Researcher: The target is a bacterial DUF86 domain-containing protein.

Target sequence: MSERNWRLFLLDIRESASRVLEYAGSMSREEFLGDSKTVDAVIRNLAIIGEAAKKVPADIRRRYPAVEWKKMAGLRDIVVHDYFGIDEDIIWDVVSVKMPELLQQIEWLTGELSST

Starting minibinder: GIIEDILEGIDEVLDDLREVIGDEEVYEKMLEDVIALIESGNVTAPQIFDVYLDVLQDLEEVDDDQSREMLILHIRLYILIDAYQKEMRANQ

Structure prediction before any mutation:
Amino acid sequence: MSERNWRLFLLDIRESASRVLEYAGSMSREEFLGDSKTVDAVIRNLAIIGEAAKKVPADIRRRYPAVEWKKMAGLRDIVVHDYFGIDEDIIWDVVSVKMPELLQQIEWLTGELSST
Amino acid sequence: GIIEDILEGIDEVLDDLREVIGDEEVYEKMLEDVIALIESGNVTAPQIFDVYLDVLQDLEEVDDDQSREMLILHIRLYILIDAYQKEMRANQ
């Protein structure tokens, strides 16, 4: 894969992370979980992030270990089938805590690559 | 009793996790984190999800089926630990 092509996966991650925060970042927990369209859109974008992270070449992933690539990949595994609110607590933690951190990691990497 | 049944369930899930993880050092590190959560007295689902993500980070390679199975097992583990901690509080 050419160097330009794998950078497109970084853009996908950045765009999808930004969309999660755009859709839900100003919501309360109750607003978010009560909005099934927003929850579904967030889950779709988590899958995009995880799939794109897996497509970044392994040598690039090893070069930039400050980005938590394997944890991003794990975001794809979130499944909304929970009778006890467990998935809801996990999804909300991802939106409110993990997504801002993930975006900071990707923006840091984007800046690193631009300054060369 | 009920506490013994819950503890047996926890042991069974941990045995399944040992097999799915496959790497003894990664499993042992995960187990230390799980024990700390049990001792905390008030586990949360995000805390167990963090343990799952740390296992993914520590494993050299993980396929999709393995990753999904590990998540399911961690969710089962959360349910059992939460039940254990609630029973322990009820029996004080």

Modeller: All the structures and binding outcomes we discuss are computed predictions, not measurements.

Researcher: In the binder's third helix, L53 rests against the target's K71, G74 and K98. What does L53D do?

Modeller: Predicted affinity falls sharply, and the variant has no reliable binding pose. Leucine probably covers the backbone at G74 and the hydrocarbon stems of the lysines, where a short, charged aspartate would be costly to bury. The starting design remains the current lead.

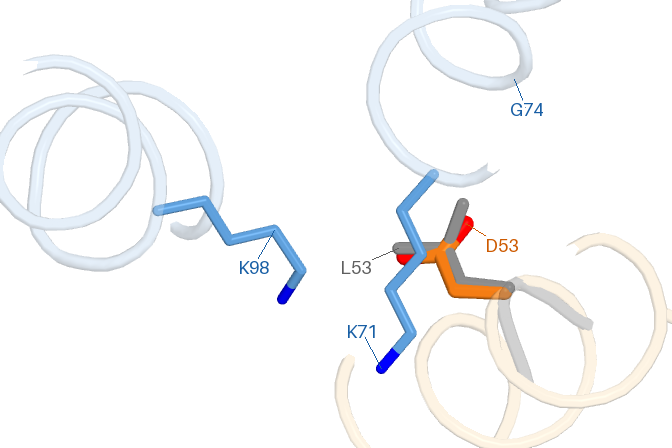
L53D laid onto the earlier design's pose, with the old side chain gray, the new one orange, and target K71, G74 and K98 blue. Dashes in these pictures mark polar contacts in a single prediction; the text counts only contacts that most of the models share.

Researcher: Binder M88, in helix 4, has no lasting contact with the target. How does M88Q fare?

Modeller: Predicted affinity is essentially unchanged. Glutamine doesn't engage the target either, so the position seems to lie outside the interface. The change is not kept.

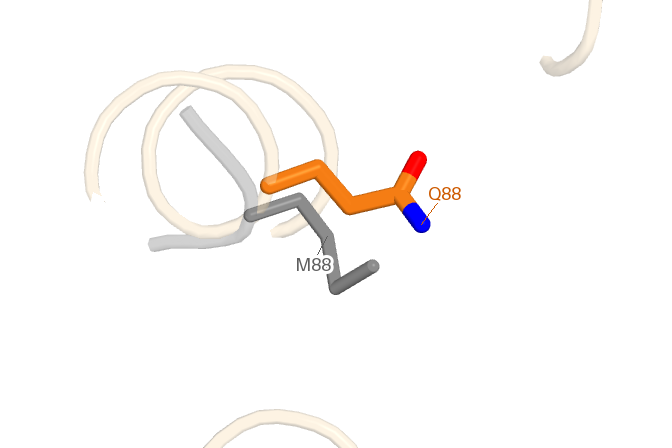
M88Q, with no target residue near enough to be drawn.

Researcher: Y52, in binder helix 3, hydrogen-bonds to target D77. What about Y52H?

Modeller: It outperforms the starting design in silico and becomes the current lead. Histidine keeps the bond to D77, while binder R68 now sits near the similarly charged target R76. The smaller ring may fit more comfortably, though the contacts don't clearly explain the gain.

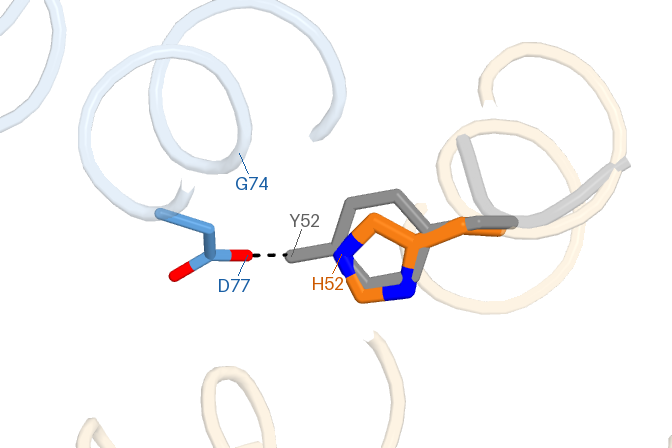
Y52H beside target G74 and D77.

Researcher: L71Y replaces a leucine in binder helix 4 that lies against target D77. What happens?

Modeller: Predicted affinity rises, so L71Y joins Y52H in the current lead. Tyrosine still meets D77, adds contact with target I78 and hydrogen-bonds to target D87. Binder R68 also gains a hydrogen bond to the backbone of target R76. This mixed surface seems to suit a ring that covers nonpolar atoms and ends in a hydroxyl.

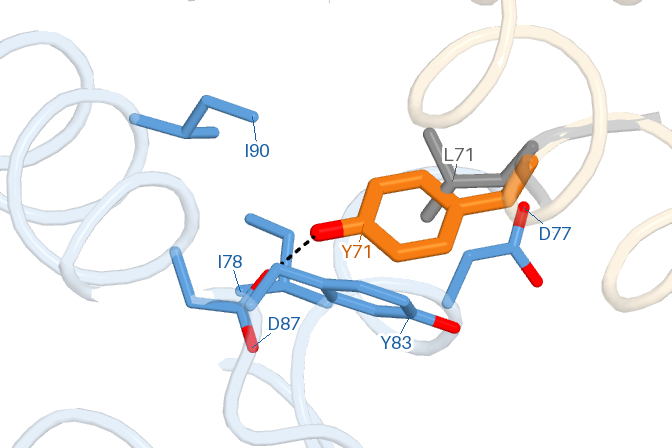
L71Y among target D77, I78, Y83, D87 and I90.

Researcher: One turn away, binder S67 hydrogen-bonds to target D77. How does S67Y compare?

Modeller: It underperforms the current lead in silico by a wide margin. The ring lies against target A73, G74 and D77, but the hydrogen bond is gone. Tyrosine is probably too bulky this close to the target's helix.

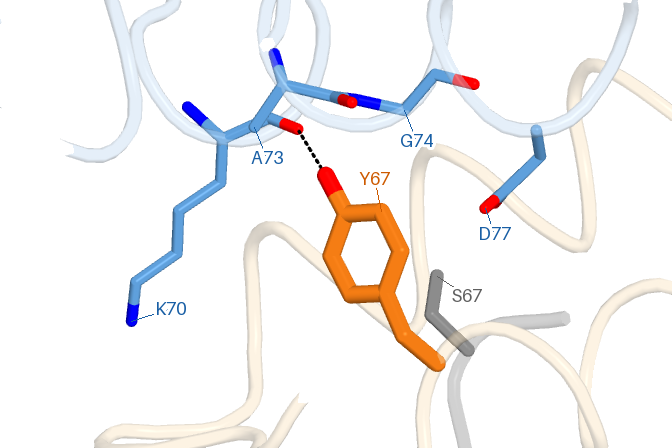
S67Y with target K70, A73, G74 and D77.

Researcher: E60, in the binder loop between helices 3 and 4, only grazes target K70 in the current lead. What comes of E60A?

Modeller: The change is expected to hurt badly, and no dependable pose emerges. So slight a contact doesn't explain the loss. Glutamate might support the loop's shape or provide longer-range attraction to the target's lysines.

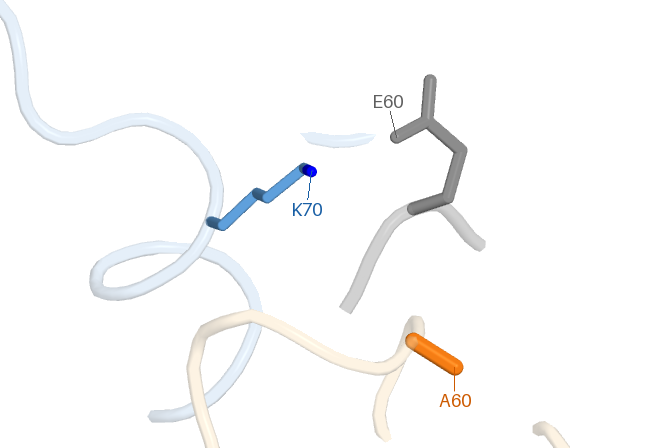
E60A laid onto the earlier design's pose, near target K70.

Researcher: Binder L56, in helix 3, brushes target K70, G74 and D77. What does L56Y give?

Modeller: Predicted affinity falls, although tyrosine makes fuller contact, settling against target K70, A73 and G74. With such small side chains at A73 and G74, a large ring may meet the target's backbone too soon and hinder the fit nearby.

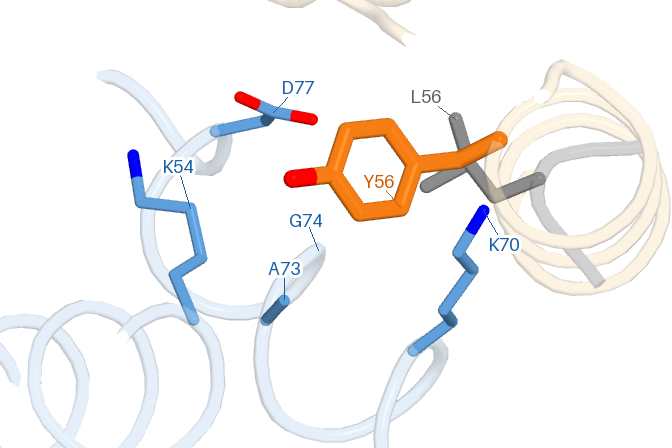
L56Y with target K54, K70, A73, G74 and D77.

Researcher: In binder helix 4, R68 hydrogen-bonds to the target's backbone at R76 and D77 and leans on D77. What about R68H?

Modeller: Predicted affinity holds about level, and the current lead keeps arginine. Histidine only skims target D77 and V80. The arginine's bonds may bring little net benefit, perhaps because its charge sits near target R76.

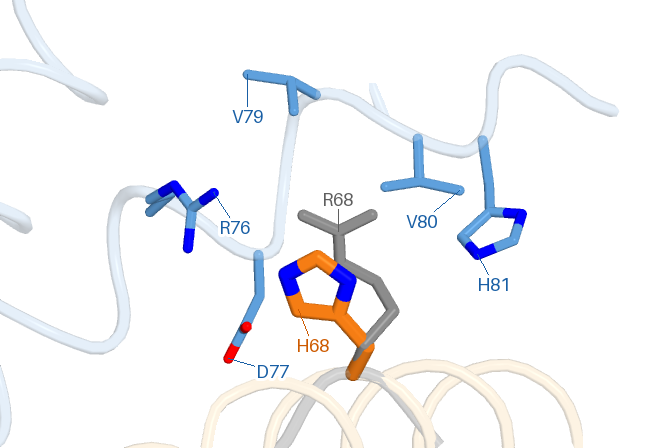
R68H near target R76, D77, V79, V80 and H81.

Researcher: Back at binder L56, with its light touch on target K70, G74 and D77, how does L56F do?

Modeller: This variant underperforms in silico. Phenylalanine meets target K70, A73 and G74 as tyrosine does. Binder Q57 gains contact with target K70, while binder L53 loses target K71. Since both rings do worse than leucine, bulk is a likelier cause than the hydroxyl.

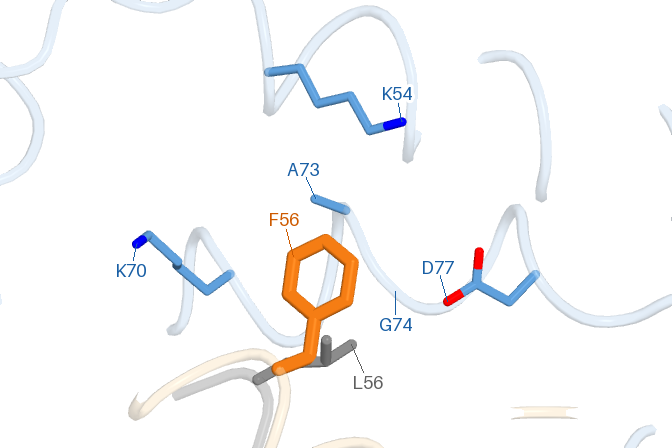
L56F with target K54, K70, A73, G74 and D77.

Researcher: E19D/I72E changes binder E19, in helix 1 with no stable target contact, and I72, in helix 4 just within reach of target Y83. What is the result?

Modeller: The pair is expected to help, and both changes enter the current lead. D19 stays clear of the target, whereas E72 rests on target H81 and hydrogen-bonds to it. A polar side chain plausibly suits that spot better than isoleucine, but neither change can be credited separately.

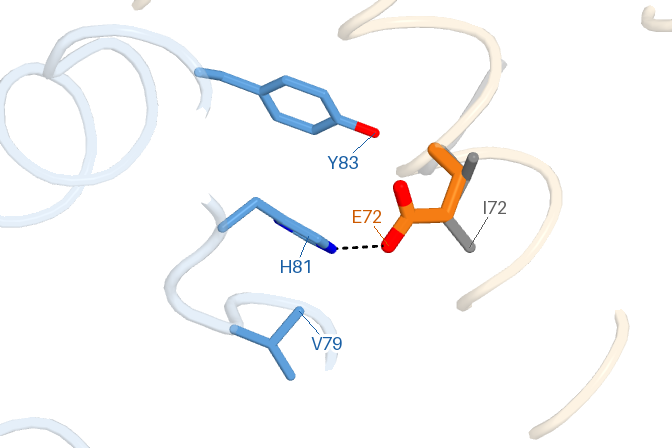
I72E beside target V79, H81 and Y83.

Researcher: Binder F49, in helix 3, nestles among target L75, I78, I90 and K98, and binder Y78, in helix 4, contacts target I86. How does F49W/Y78L fare?

Modeller: Predicted affinity falls. Tryptophan trades target K98 for V94, and leucine still reaches I86. Nearby, binder A45, P46 and L53 lose contact with target I90, D89 and G74, respectively. The larger ring may lever helix 3 away, though Y78L could also contribute.

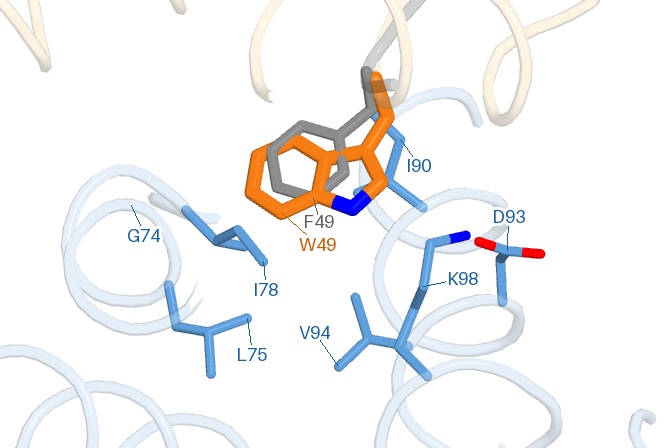
F49W among target G74, L75, I78, I90, D93, V94 and K98.

Researcher: What about S67N, at the binder serine that hydrogen-bonds to target D77?

Modeller: There is a steep fall in predicted affinity, even though asparagine also bonds to D77. Binder F49 loses target L75, and binder R68 loses its backbone bond to target R76 and its packing against D77. Together with S67Y, this suggests that the position needs a very small side chain.

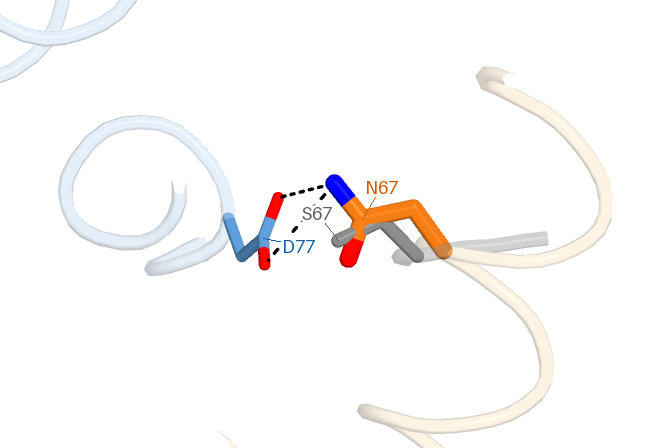
S67N next to target D77.

Researcher: Binder E72 lies against target H81 and hydrogen-bonds to it. What does E72Q do?

Modeller: It performs about the same in silico, and glutamate stays. Glutamine makes only glancing contact with target V79 and H81. Binder R68 loses its backbone bond to target R76, and binder I75 loses target Y83. Apparently neither the charge at 72 nor its bond to H81 is essential.

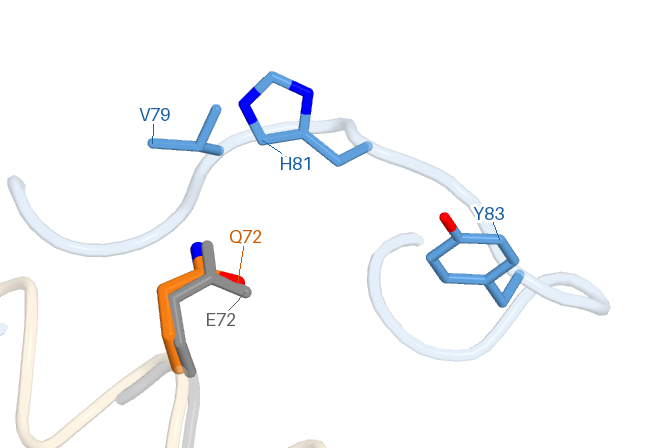
E72Q with target V79, H81 and Y83.

Researcher: And F49A, at the binder ring surrounded by target L75, I78, I90 and K98?

Modeller: That is expected to hurt. Alanine reaches only I90. Elsewhere, binder Y71 picks up target H81, binder D64 moves away from target E51, and binder R68 loosens its hold on target R76 and D77. The likely cost is a hydrophobic patch left poorly filled.

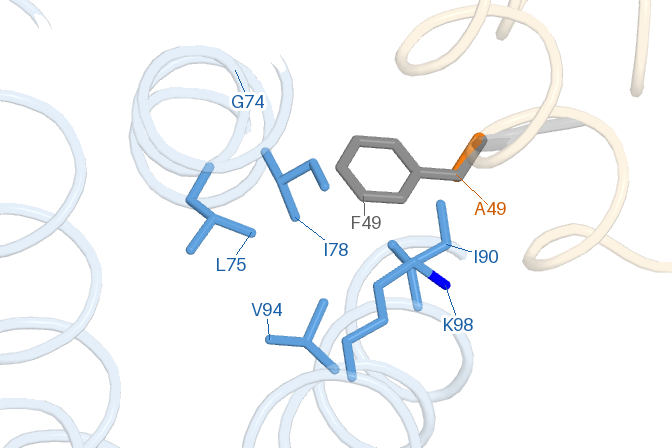
F49A among target G74, L75, I78, I90, V94 and K98.

Researcher: Binder L53 contacts target K71, G74 and K98, while binder Y71 covers target D77, I78 and I90 and bonds to D87. What happens with L53D/Y71A?

Modeller: It underperforms severely in silico and cannot be placed on the target with confidence. L53D alone has a similar effect on the starting design, so it may be enough to account for this. The share due to Y71A is unknown.

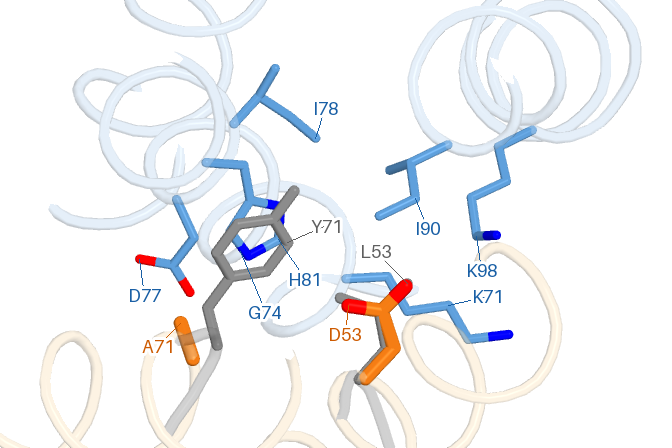
L53D/Y71A with target K71, G74, D77, I78, H81, I90 and K98.

Researcher: Binder A45, in helix 3, touches target I90. Binder D64, in helix 4, forms salt bridges with target K54 and R76, close to the negative E51. How does A45V/D64E compare?

Modeller: Predicted affinity falls. Glutamate keeps the same charged neighbours, and valine spreads over target I86, D89 and I90. However, binder P46 loses target D89 and binder F49 loses target L75. That hints at a displaced helix 3, but this variant cannot separate the changes.

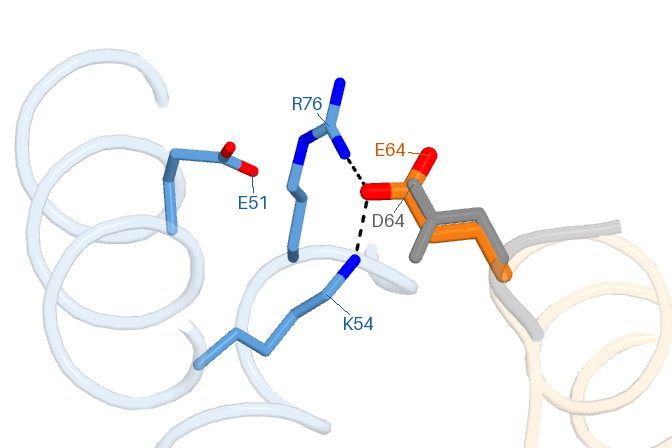
D64E near target E51, K54 and R76.

Researcher: D54, in binder helix 3, forms a salt bridge with target K71. What about D54W?

Modeller: It underperforms the current lead in silico. Tryptophan finds no stable partner on the target, so the change probably gives up a useful charge pair for nothing in return.

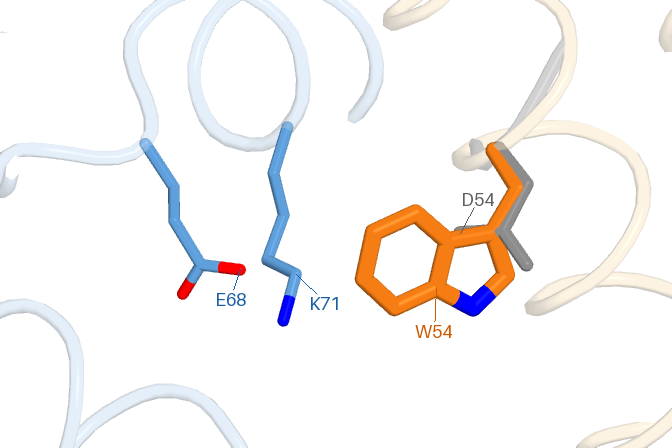
D54W with target E68 and K71.

Researcher: What does A45V do alone, at the binder alanine touching target I90?

Modeller: It is expected to hurt. Valine again meets target I86, D89 and I90, and binder P46 and F49 again lose target D89 and L75. These losses therefore don't require D64E. The branched side chain seems to act as a wedge, gaining contact at its neighbours' expense.

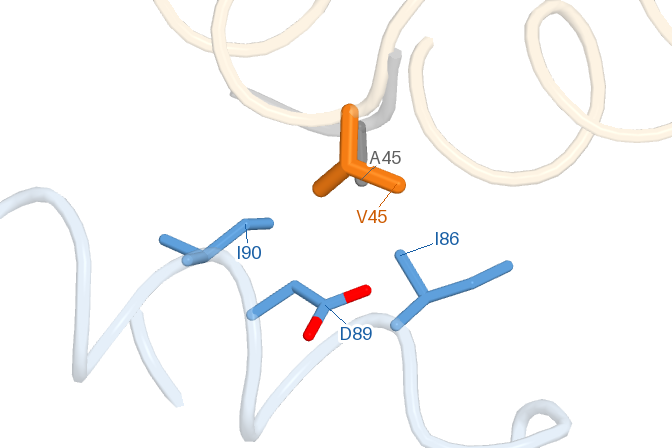
A45V beside target I86, D89 and I90.

Researcher: Which design comes out best overall?

Modeller: The one carrying E19D/Y52H/L71Y/I72E. It far outperforms the starting design in silico, and its interface is predicted with confidence.

Final sequence: GIIEDILEGIDEVLDDLRDVIGDEEVYEKMLEDVIALIESGNVTAPQIFDVHLDVLQDLEEVDDDQSREMYELHIRLYILIDAYQKEMRANQ

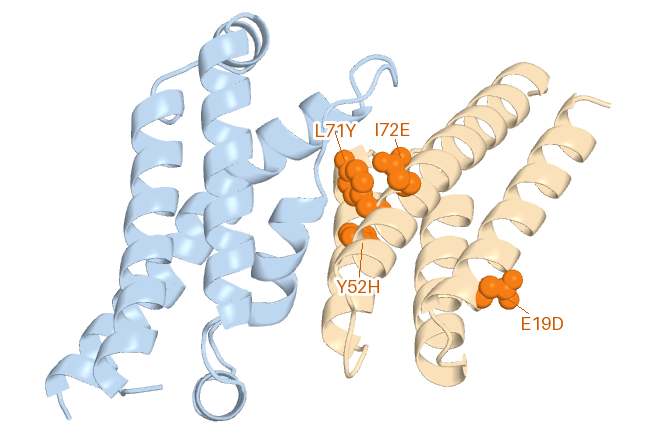
The final complex, with the target pale blue, the binder pale orange, and side chains that differ from the start as orange spheres.

Researcher: So what does this target want from a binder?

Modeller: The predictions favor closely fitted nonpolar side chains on binder helix 3: alanine at 45, phenylalanine at 49 against target L75, I78 and I90, and leucines at 53 and 56 near target G74. Around target D77, they favor histidine at binder position 52, a small serine at 67, and tyrosine at 71, which also reaches target I78 and D87.

Acidic binder residues complement the target's basic ones, with D54 facing target K71 and D64 facing target K54 and R76, although D64's contribution is not isolated. Binder E60 is strongly favored over alanine for unclear reasons. Binder I75, Y78 and I79 cover target I86, but none is changed on its own. There is some latitude at binder 68, 72 and 88.

The predictions argue against a negative charge at 53, stripping the ring from 49, giving up the salt bridge at 54, and extra bulk at 45, 56 or especially 67. At those three positions, a larger side chain can touch more of the target and still lower predicted affinity.